Researcher: The target is a C-type lectin domain-containing protein from oysters (Ostreidae), possibly just one domain of it.

Target sequence: MNNCYYLSKTVATWDNAKSQCISFLAHLAEIVSIEENDWVVGTLAPTQCNDAWTRCIIFIGGNDRDNEGSFVWSSDNRTLDFYNWSPVEPNSYTVNDDCIVILYPGGEWADFGCTPTRPFLCKKPLSNL

Starting minibinder: MRRIALIARAPDGSDIAAILTPEQVERLRRRGHRIVPVRSALGPPGSEVYELLDEITLEELLR

Predicted structure:
């Protein structure tokens, strides 16, 4: 299946990011394989993390906002079948880390607060024409 | 089934990447978009990577 990806230059809360992707006729990205994850990160994400006061992270559609511990994709509410957690994630240190982010440049995932503003990734499946 | 990776930029400076068929790339060229092959080996080995030189919206790319 062909896909189109959009990595924002601007930052948004997770909820605003979801709305912006929808306004583009897309959705916050669901990532369903390590091959997809590595390609998106290697193609779009910055190759360096030089950020003194914001973490080098990108919001995607994975979240457990509705049912703690049960992650779903915001695009279709299906349970995640593929995970790329960093070795220490998801951790139990904060109960409100309900939104999944990709850590760059490495490409591993973490659970994170939904209210800080960060870049975000939209995905739109391309129809077979 | 040949696939082409296209790298582009949105008017707001955001980055776009898409996996396209040759027919989809040709449609973009017919609409006047300038698309060139990328010399460096970006992406997975064996990938054909092209760059769209003009800015494009996600809506225009999907048209």
């Amino acid at each position: 299946m062909n896909n189109c990806y959009y990595l924002s230059k601007t930052v948004a809360t997770w909820d605003n990011a979801k709305s912006q992707c929808i306004s583009f006729l897309a959705h916050l990205a669901e990532i369903v394989s390590i091959e997809e994850n590595d390609w998106v990160v290697g193609t779009l994400a910055p190759t360096q993390c030089n950020d003194a006061w914001t973490r080098c992270i990108i919001f995607i559609g994975g979240n457990d906002r509705d049912n703690e511990g049960s992650f779903v994709w915001s695009s279709d509410n299906r349970t995640l079948d593929f995970y790329n957690w960093s070795p220490v994630e998801p951790n139990s240190y904060t109960v409100n880390d309900d939104c999944i982010v990709i850590l760059y440049p490495g490409g591993e995932w973490a659970d994170f607060g939904c209210t800080p503003t960060r870049p975000f990734l939209c995905k739109k499946p391309l129809s077979n024409l | 089934m040949r696939r082409i990776a296209l790298i582009a930029r949105a008017p707001d400076g955001s980055d776009i990447a898409a996996i396209l068929t040759p027919e989809q790339v040709e449609r973009l060229r017919r609409r006047g978009h300038r698309i060139v092959p990328v010399r460096s080996a970006l992406g997975p080995p064996g990938s054909e990577v092209y760059e769209l030189l003009d800015e494009i919206t996600l809506e225009e790319l999907l048209r």

Modeller: All the structures and outcomes here are computed predictions, untested by experiment.

Researcher: Would the S14D variant bind better or worse than the starting design?

Modeller: Worse, by prediction. Binder S14, on the second strand, hydrogen-bonds to the target's Y6 and K9 backbone and rests against Y6 and S8. With aspartate there is no reliable binding arrangement, perhaps because it cannot donate a hydrogen bond as the serine hydroxyl does. The starting design remains the current lead.

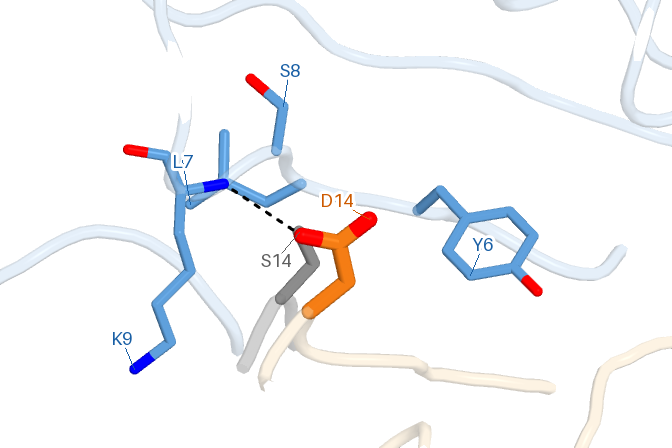
S14D beside target Y6, L7, S8 and K9, with the old side chain gray, the new one orange and target residues blue. These views use one predicted model apiece and draw its polar contacts as dashes; the text follows the consensus of the predictions, so the two can differ.

Researcher: Does D15L/R27F leave binding intact?

Modeller: Yes, and predicted binding improves. Position 15 keeps its backbone pairing with target L7, and leucine adds contact with target L44, a plausible hydrophobic gain. In the binder's first helix, R27 only grazed target L129, and F27 has no lasting contact. Binder I7 also gains target T43, while binder L58 loses target C4. Neither substitution can take sole credit, and both enter the current lead.

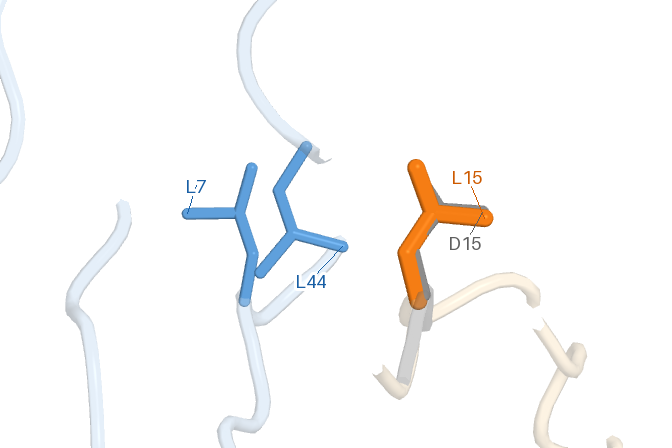
D15L with target L7 and L44.

Researcher: After L15A/A17L, does the binder attach better than before?

Modeller: No, about as before in the prediction. Both positions keep their backbone pairing. A15 gives up target L44, while L17 adds target Y5, V40 and T43 to alanine's W39 and L44. Binder I16 and A18 lose their contacts with target Y6 and C4. Gains and losses may cancel, and the pair is not kept.

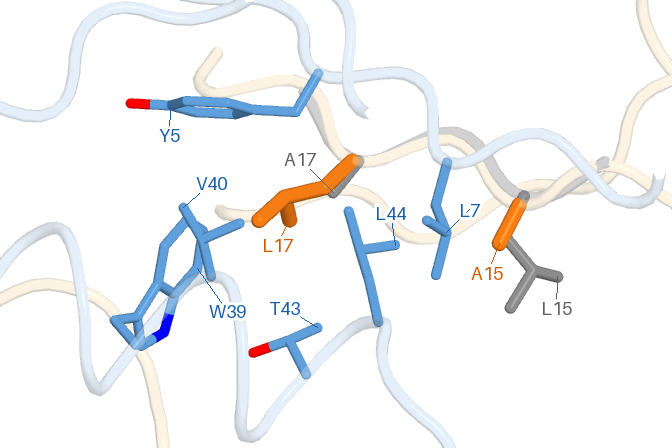
L15A/A17L with target Y5, L7, W39, V40, T43 and L44.

Researcher: Is the binder improved by L20A/Q24A?

Modeller: It appears not: predicted binding is far worse, with no dependable complex. Binder L20, on the second strand, only brushes target L126, and Q24, in the first helix, only brushes target N2. Such faint contacts don't explain the loss, though L20 might support the binder's own fold.

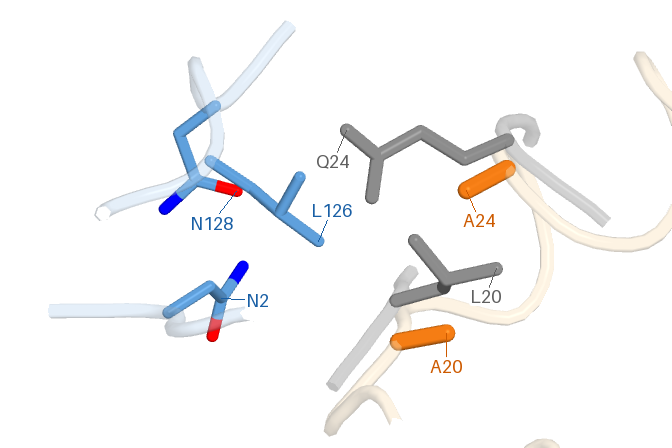
L20A/Q24A with target N2, L126 and N128.

Researcher: What does L42N do to affinity?

Modeller: It has no discernible effect on predicted affinity. This binder loop residue skims target W39, G42 and T43, and asparagine still skims the last two. The leucine seems to contribute little, and the current lead stands.

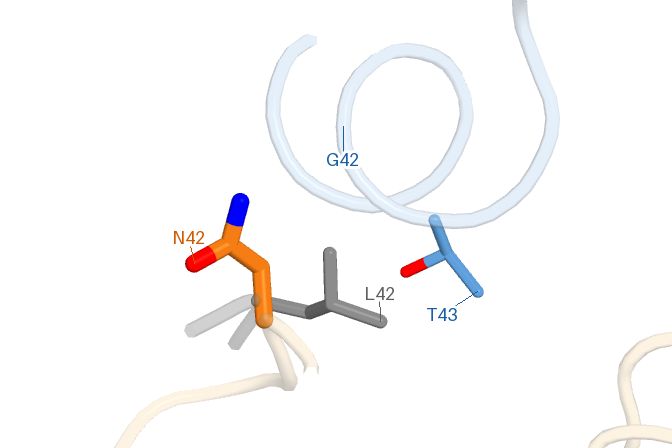
L42N with target G42 and T43.

Researcher: Would D12N/A17M bind better or worse than the current lead?

Modeller: Neither; the prediction is about the same. In a binder loop, N12 hydrogen-bonds to target Y6, which D12 only grazes in the current lead. M17 keeps the backbone pairing and target L44, and trades W39 for side-chain contact with Y5, V40 and T43. Binder S47 picks up target W39, while A18 loses target C4. The contacts shift without a net benefit, so neither substitution is kept.

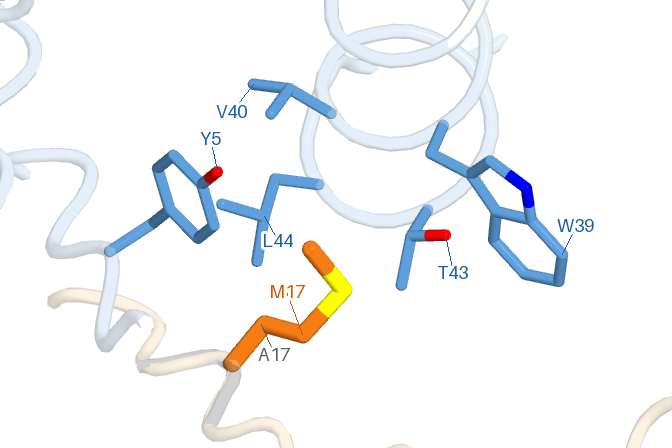
A17M with target Y5, W39, V40, T43 and L44.

Researcher: Does S14K leave binding intact?

Modeller: No, it severely impairs predicted binding, and the binder has no credible placement. Lysine is probably too long to reproduce serine's close hydrogen bonds to target Y6 and the K9 backbone. With both charges faring poorly, the site seems to suit a small, neutral hydroxyl.

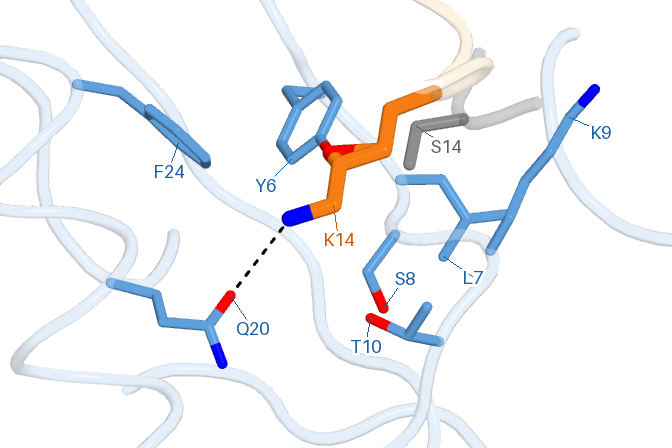
S14K with target Y6, L7, S8, K9, T10, Q20 and F24.

Researcher: With I16W, does the binder attach better?

Modeller: No, it is expected to attach far less well. Binder I16 lies against target Y6, between two residues that pair with the target's backbone. Tryptophan leaves the binding arrangement uncertain, possibly because its rigid rings crowd the paired strands.

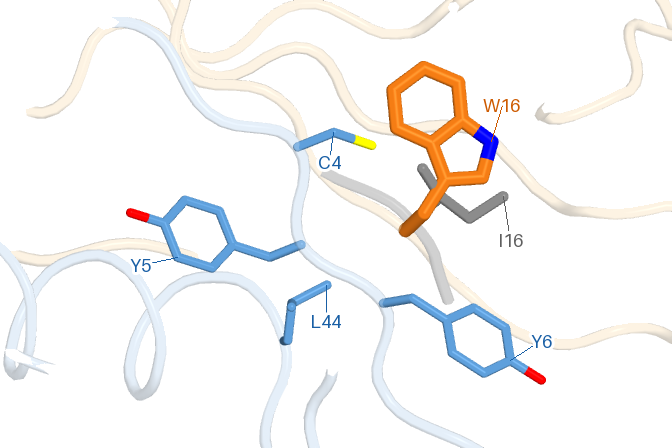
I16W with target C4, Y5, Y6 and L44.

Researcher: Does G13N/L15Y improve the binder?

Modeller: Apparently not; modelled binding worsens greatly and no convincing complex emerges. Binder G13 hardly meets target K9, but glycine may allow a backbone shape needed at the strand's start. Tyrosine may be too bulky where L15 meets target L44 and pairs with L7. Either could be responsible.

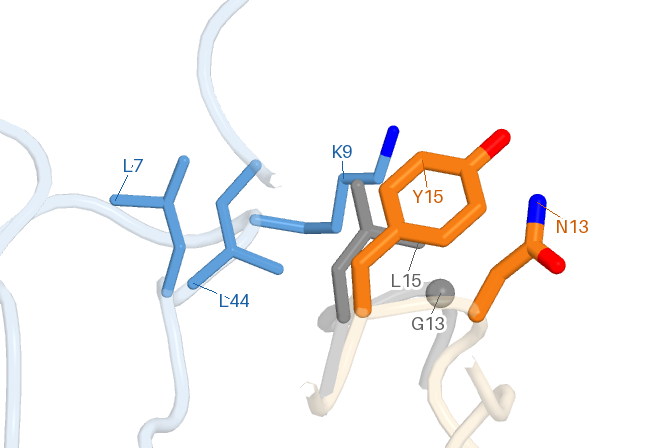
G13N/L15Y with target L7, K9 and L44.

Researcher: How does A17I affect affinity?

Modeller: Predicted affinity falls sharply. Binder A17 pairs with target Y5 and nestles against W39 and L44, whereas I17 yields no trustworthy arrangement. Leucine and methionine were tolerated in their combinations, so size alone is an unlikely cause. Isoleucine branches right beside the backbone, where room may be scarce.

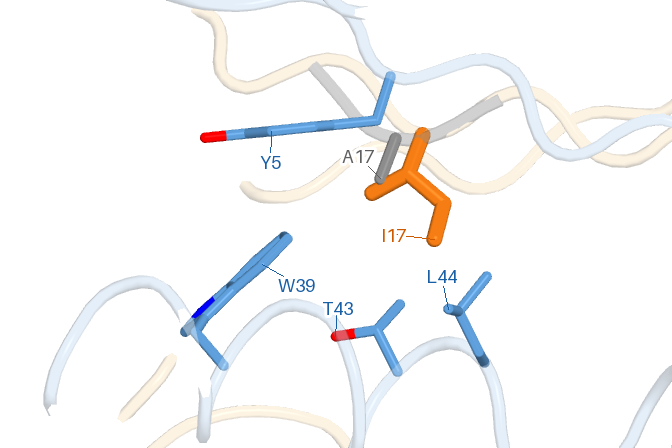
A17I with target Y5, W39, T43 and L44.

Researcher: Would A17Q/L42Q bind better or worse?

Modeller: Far worse in the prediction, with the binder's placement unresolved. Glutamine at 17 would put a polar amide against the target's hydrophobic W39 and L44. That is the likelier culprit, since binder position 42 is peripheral and accepted asparagine, but this round doesn't separate them.

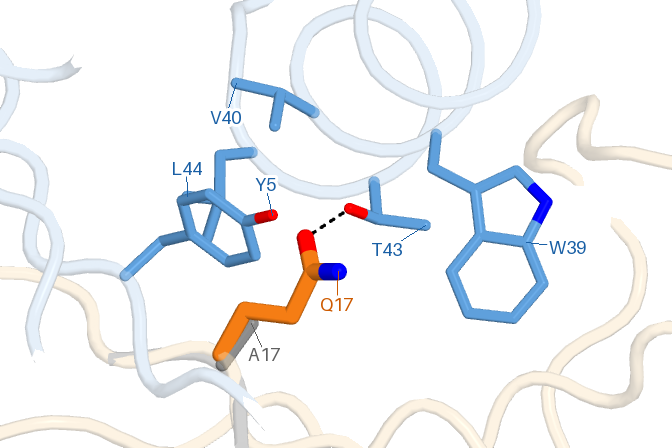
A17Q with target Y5, W39, V40, T43 and L44.

Researcher: Does binding survive L20H/L42T?

Modeller: The complex still forms, but predicted binding is impaired. Binder H20 touches target L126 more substantially than leucine did, T42 retains only a glancing contact with target T43, and binder I16 loses target Y6. That loss may matter, though the cause is unclear. Both pairs that replace L20 fare worse, which hints that it is worth retaining.

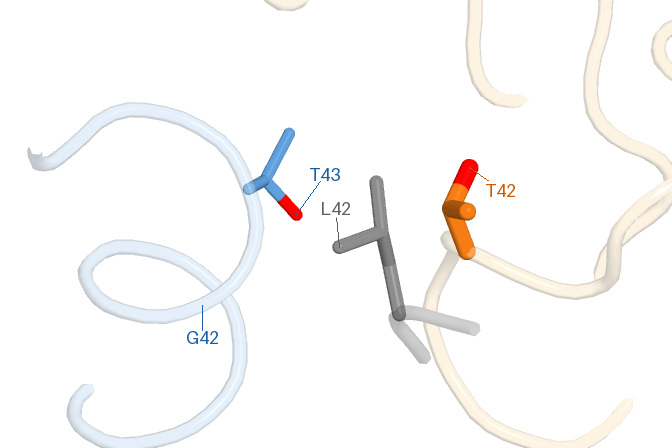
L42T with target G42 and T43.

Researcher: After A18P/I19A, is attachment any better?

Modeller: No, it is predicted to be much poorer, with no reliable complex. Binder A18 contacts target C4, while I19 leans on target W39 and hydrogen-bonds through its backbone to N2 and N3. Proline tends to distort strands, and alanine offers W39 much less surface, so both could contribute.

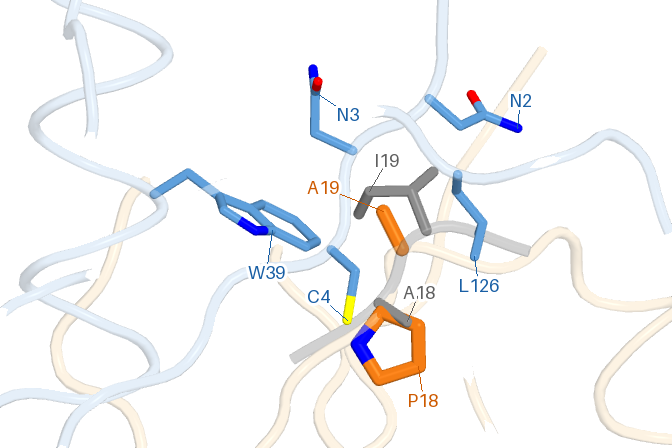
A18P/I19A with target N2, N3, C4, W39 and L126.

Researcher: Is the binder improved by I19R?

Modeller: It appears so: predicted binding is better. Arginine keeps contact with target W39 and forms a salt bridge with target E35, although the backbone bonds to N2 and N3 go. Its long stem and charged tip seem to suit an aromatic ring with an acid nearby. In the binder's second helix, L58 gains target C4 and a backbone hydrogen bond to K124, and E59 gains target L25. Binder I7 loses target T43, and binder L62 loses target K124. I19R joins the current lead.

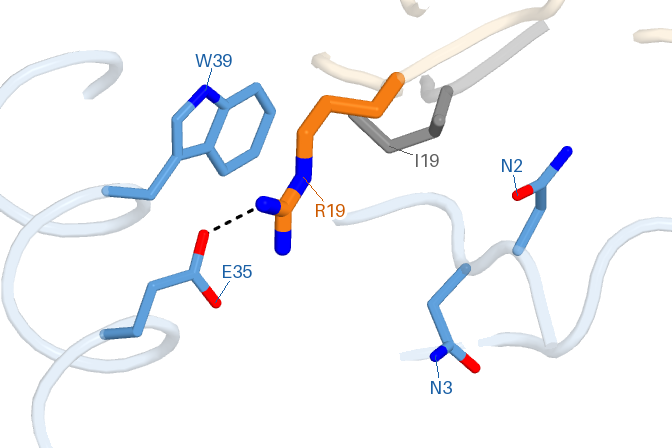
I19R with target N2, N3, E35 and W39.

Researcher: What is the effect of L62D on affinity?

Modeller: Predicted affinity increases greatly. Near the end of the second helix, binder L62 touched only target L126. Aspartate keeps that contact, forms a salt bridge with target K124, and hydrogen-bonds to the side chain of S127, the backbone of S127, and N128. A short acid seems well matched to this lysine and polar tail. Binder Q24 and L28 now engage target L129, and A5 meets target W39, while L58 loses its bond to K124. L62D is carried forward.

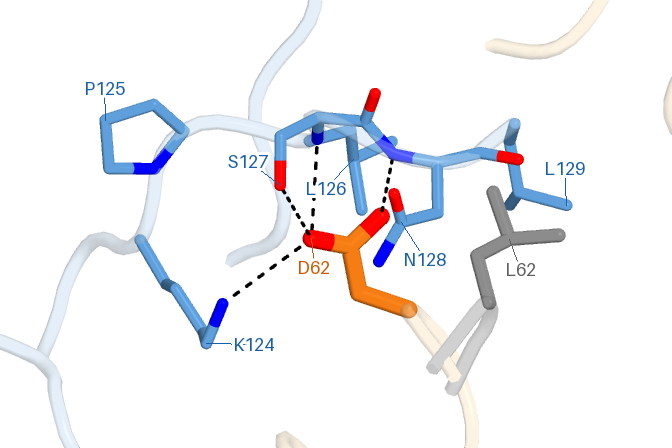
L62D with target K124, P125, L126, S127, N128 and L129.

Researcher: Would S14D/A17L bind better or worse than the current lead?

Modeller: Far worse, by prediction, with no dependable arrangement. It removes the serine that bonds to target Y6 and K9 and enlarges the residue facing target W39 and L44. S14D was already harmful alone, making it a suspect. But A17L was tolerated only alongside L15A, so crowding with binder L15 is also possible.

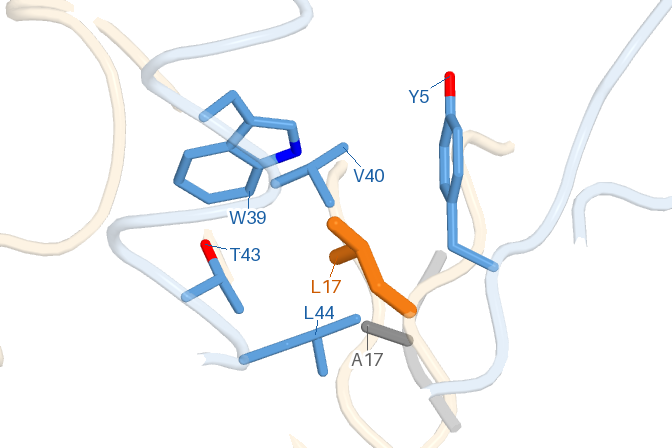
A17L with target Y5, W39, V40, T43 and L44.

Researcher: Does L42S leave binding intact?

Modeller: Yes, predicted binding is essentially untouched. Neither leucine nor serine at this binder loop position makes a lasting target contact in this design. The current lead is unchanged.

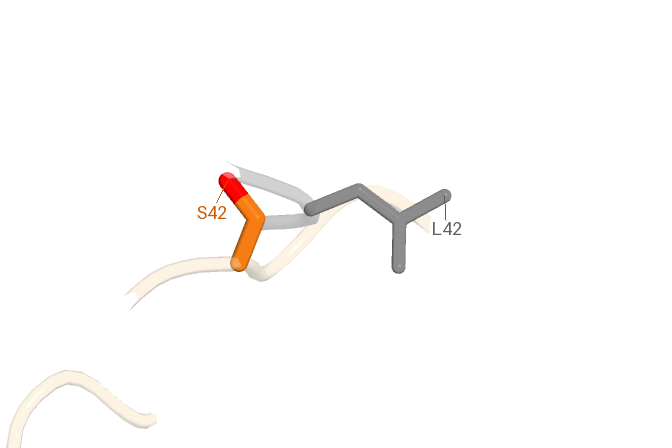
L42S, with no target residue close enough to be drawn.

Researcher: Which design is best overall?

Modeller: The one carrying D15L/I19R/R27F/L62D. Its predicted binding is far better than the starting design's, and its modelled interface is confident.

Final sequence: MRRIALIARAPDGSLIAARLTPEQVEFLRRRGHRIVPVRSALGPPGSEVYELLDEITLEELDR

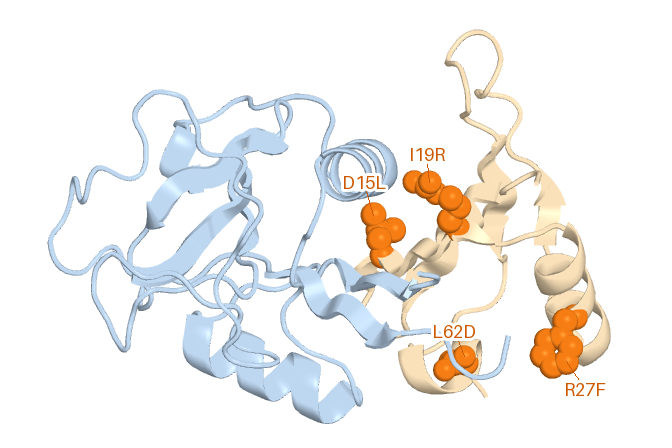
The whole final complex, with the target pale blue, the binder pale orange and side chains that differ from the start as orange spheres.

Researcher: What does this target want from a binder?

Modeller: The predictions favor a binder strand that pairs with target Y5 and L7 through positions 17 and 15. Along it they favor serine at 14 for target Y6 and K9, a moderate hydrophobic side chain at 16 for Y6, and alanine at 17 against W39 and L44. Leucine at 15 reaches L44, though its benefit was seen only together with R27F. Arginine is favored at 19 against W39, but its salt bridge to E35 is not evident in the final complex.

The binder's helices supply the rest. Aspartate at 62, the largest predicted gain, engages target K124, S127 and N128. Binder L58, E59 and L61 together cover target C4, Y6, F24 and L25, while binder Q24, F27 and L28 gather around target L129. Binder position 42 seems to matter little.

The predictions disfavor a charge at 14, tryptophan at 16 and isoleucine at 17. From paired substitutions, and so less certainly, they also argue against replacing G13 or L20, and against tyrosine at 15, glutamine at 17, proline at 18 and alanine at 19 or 24.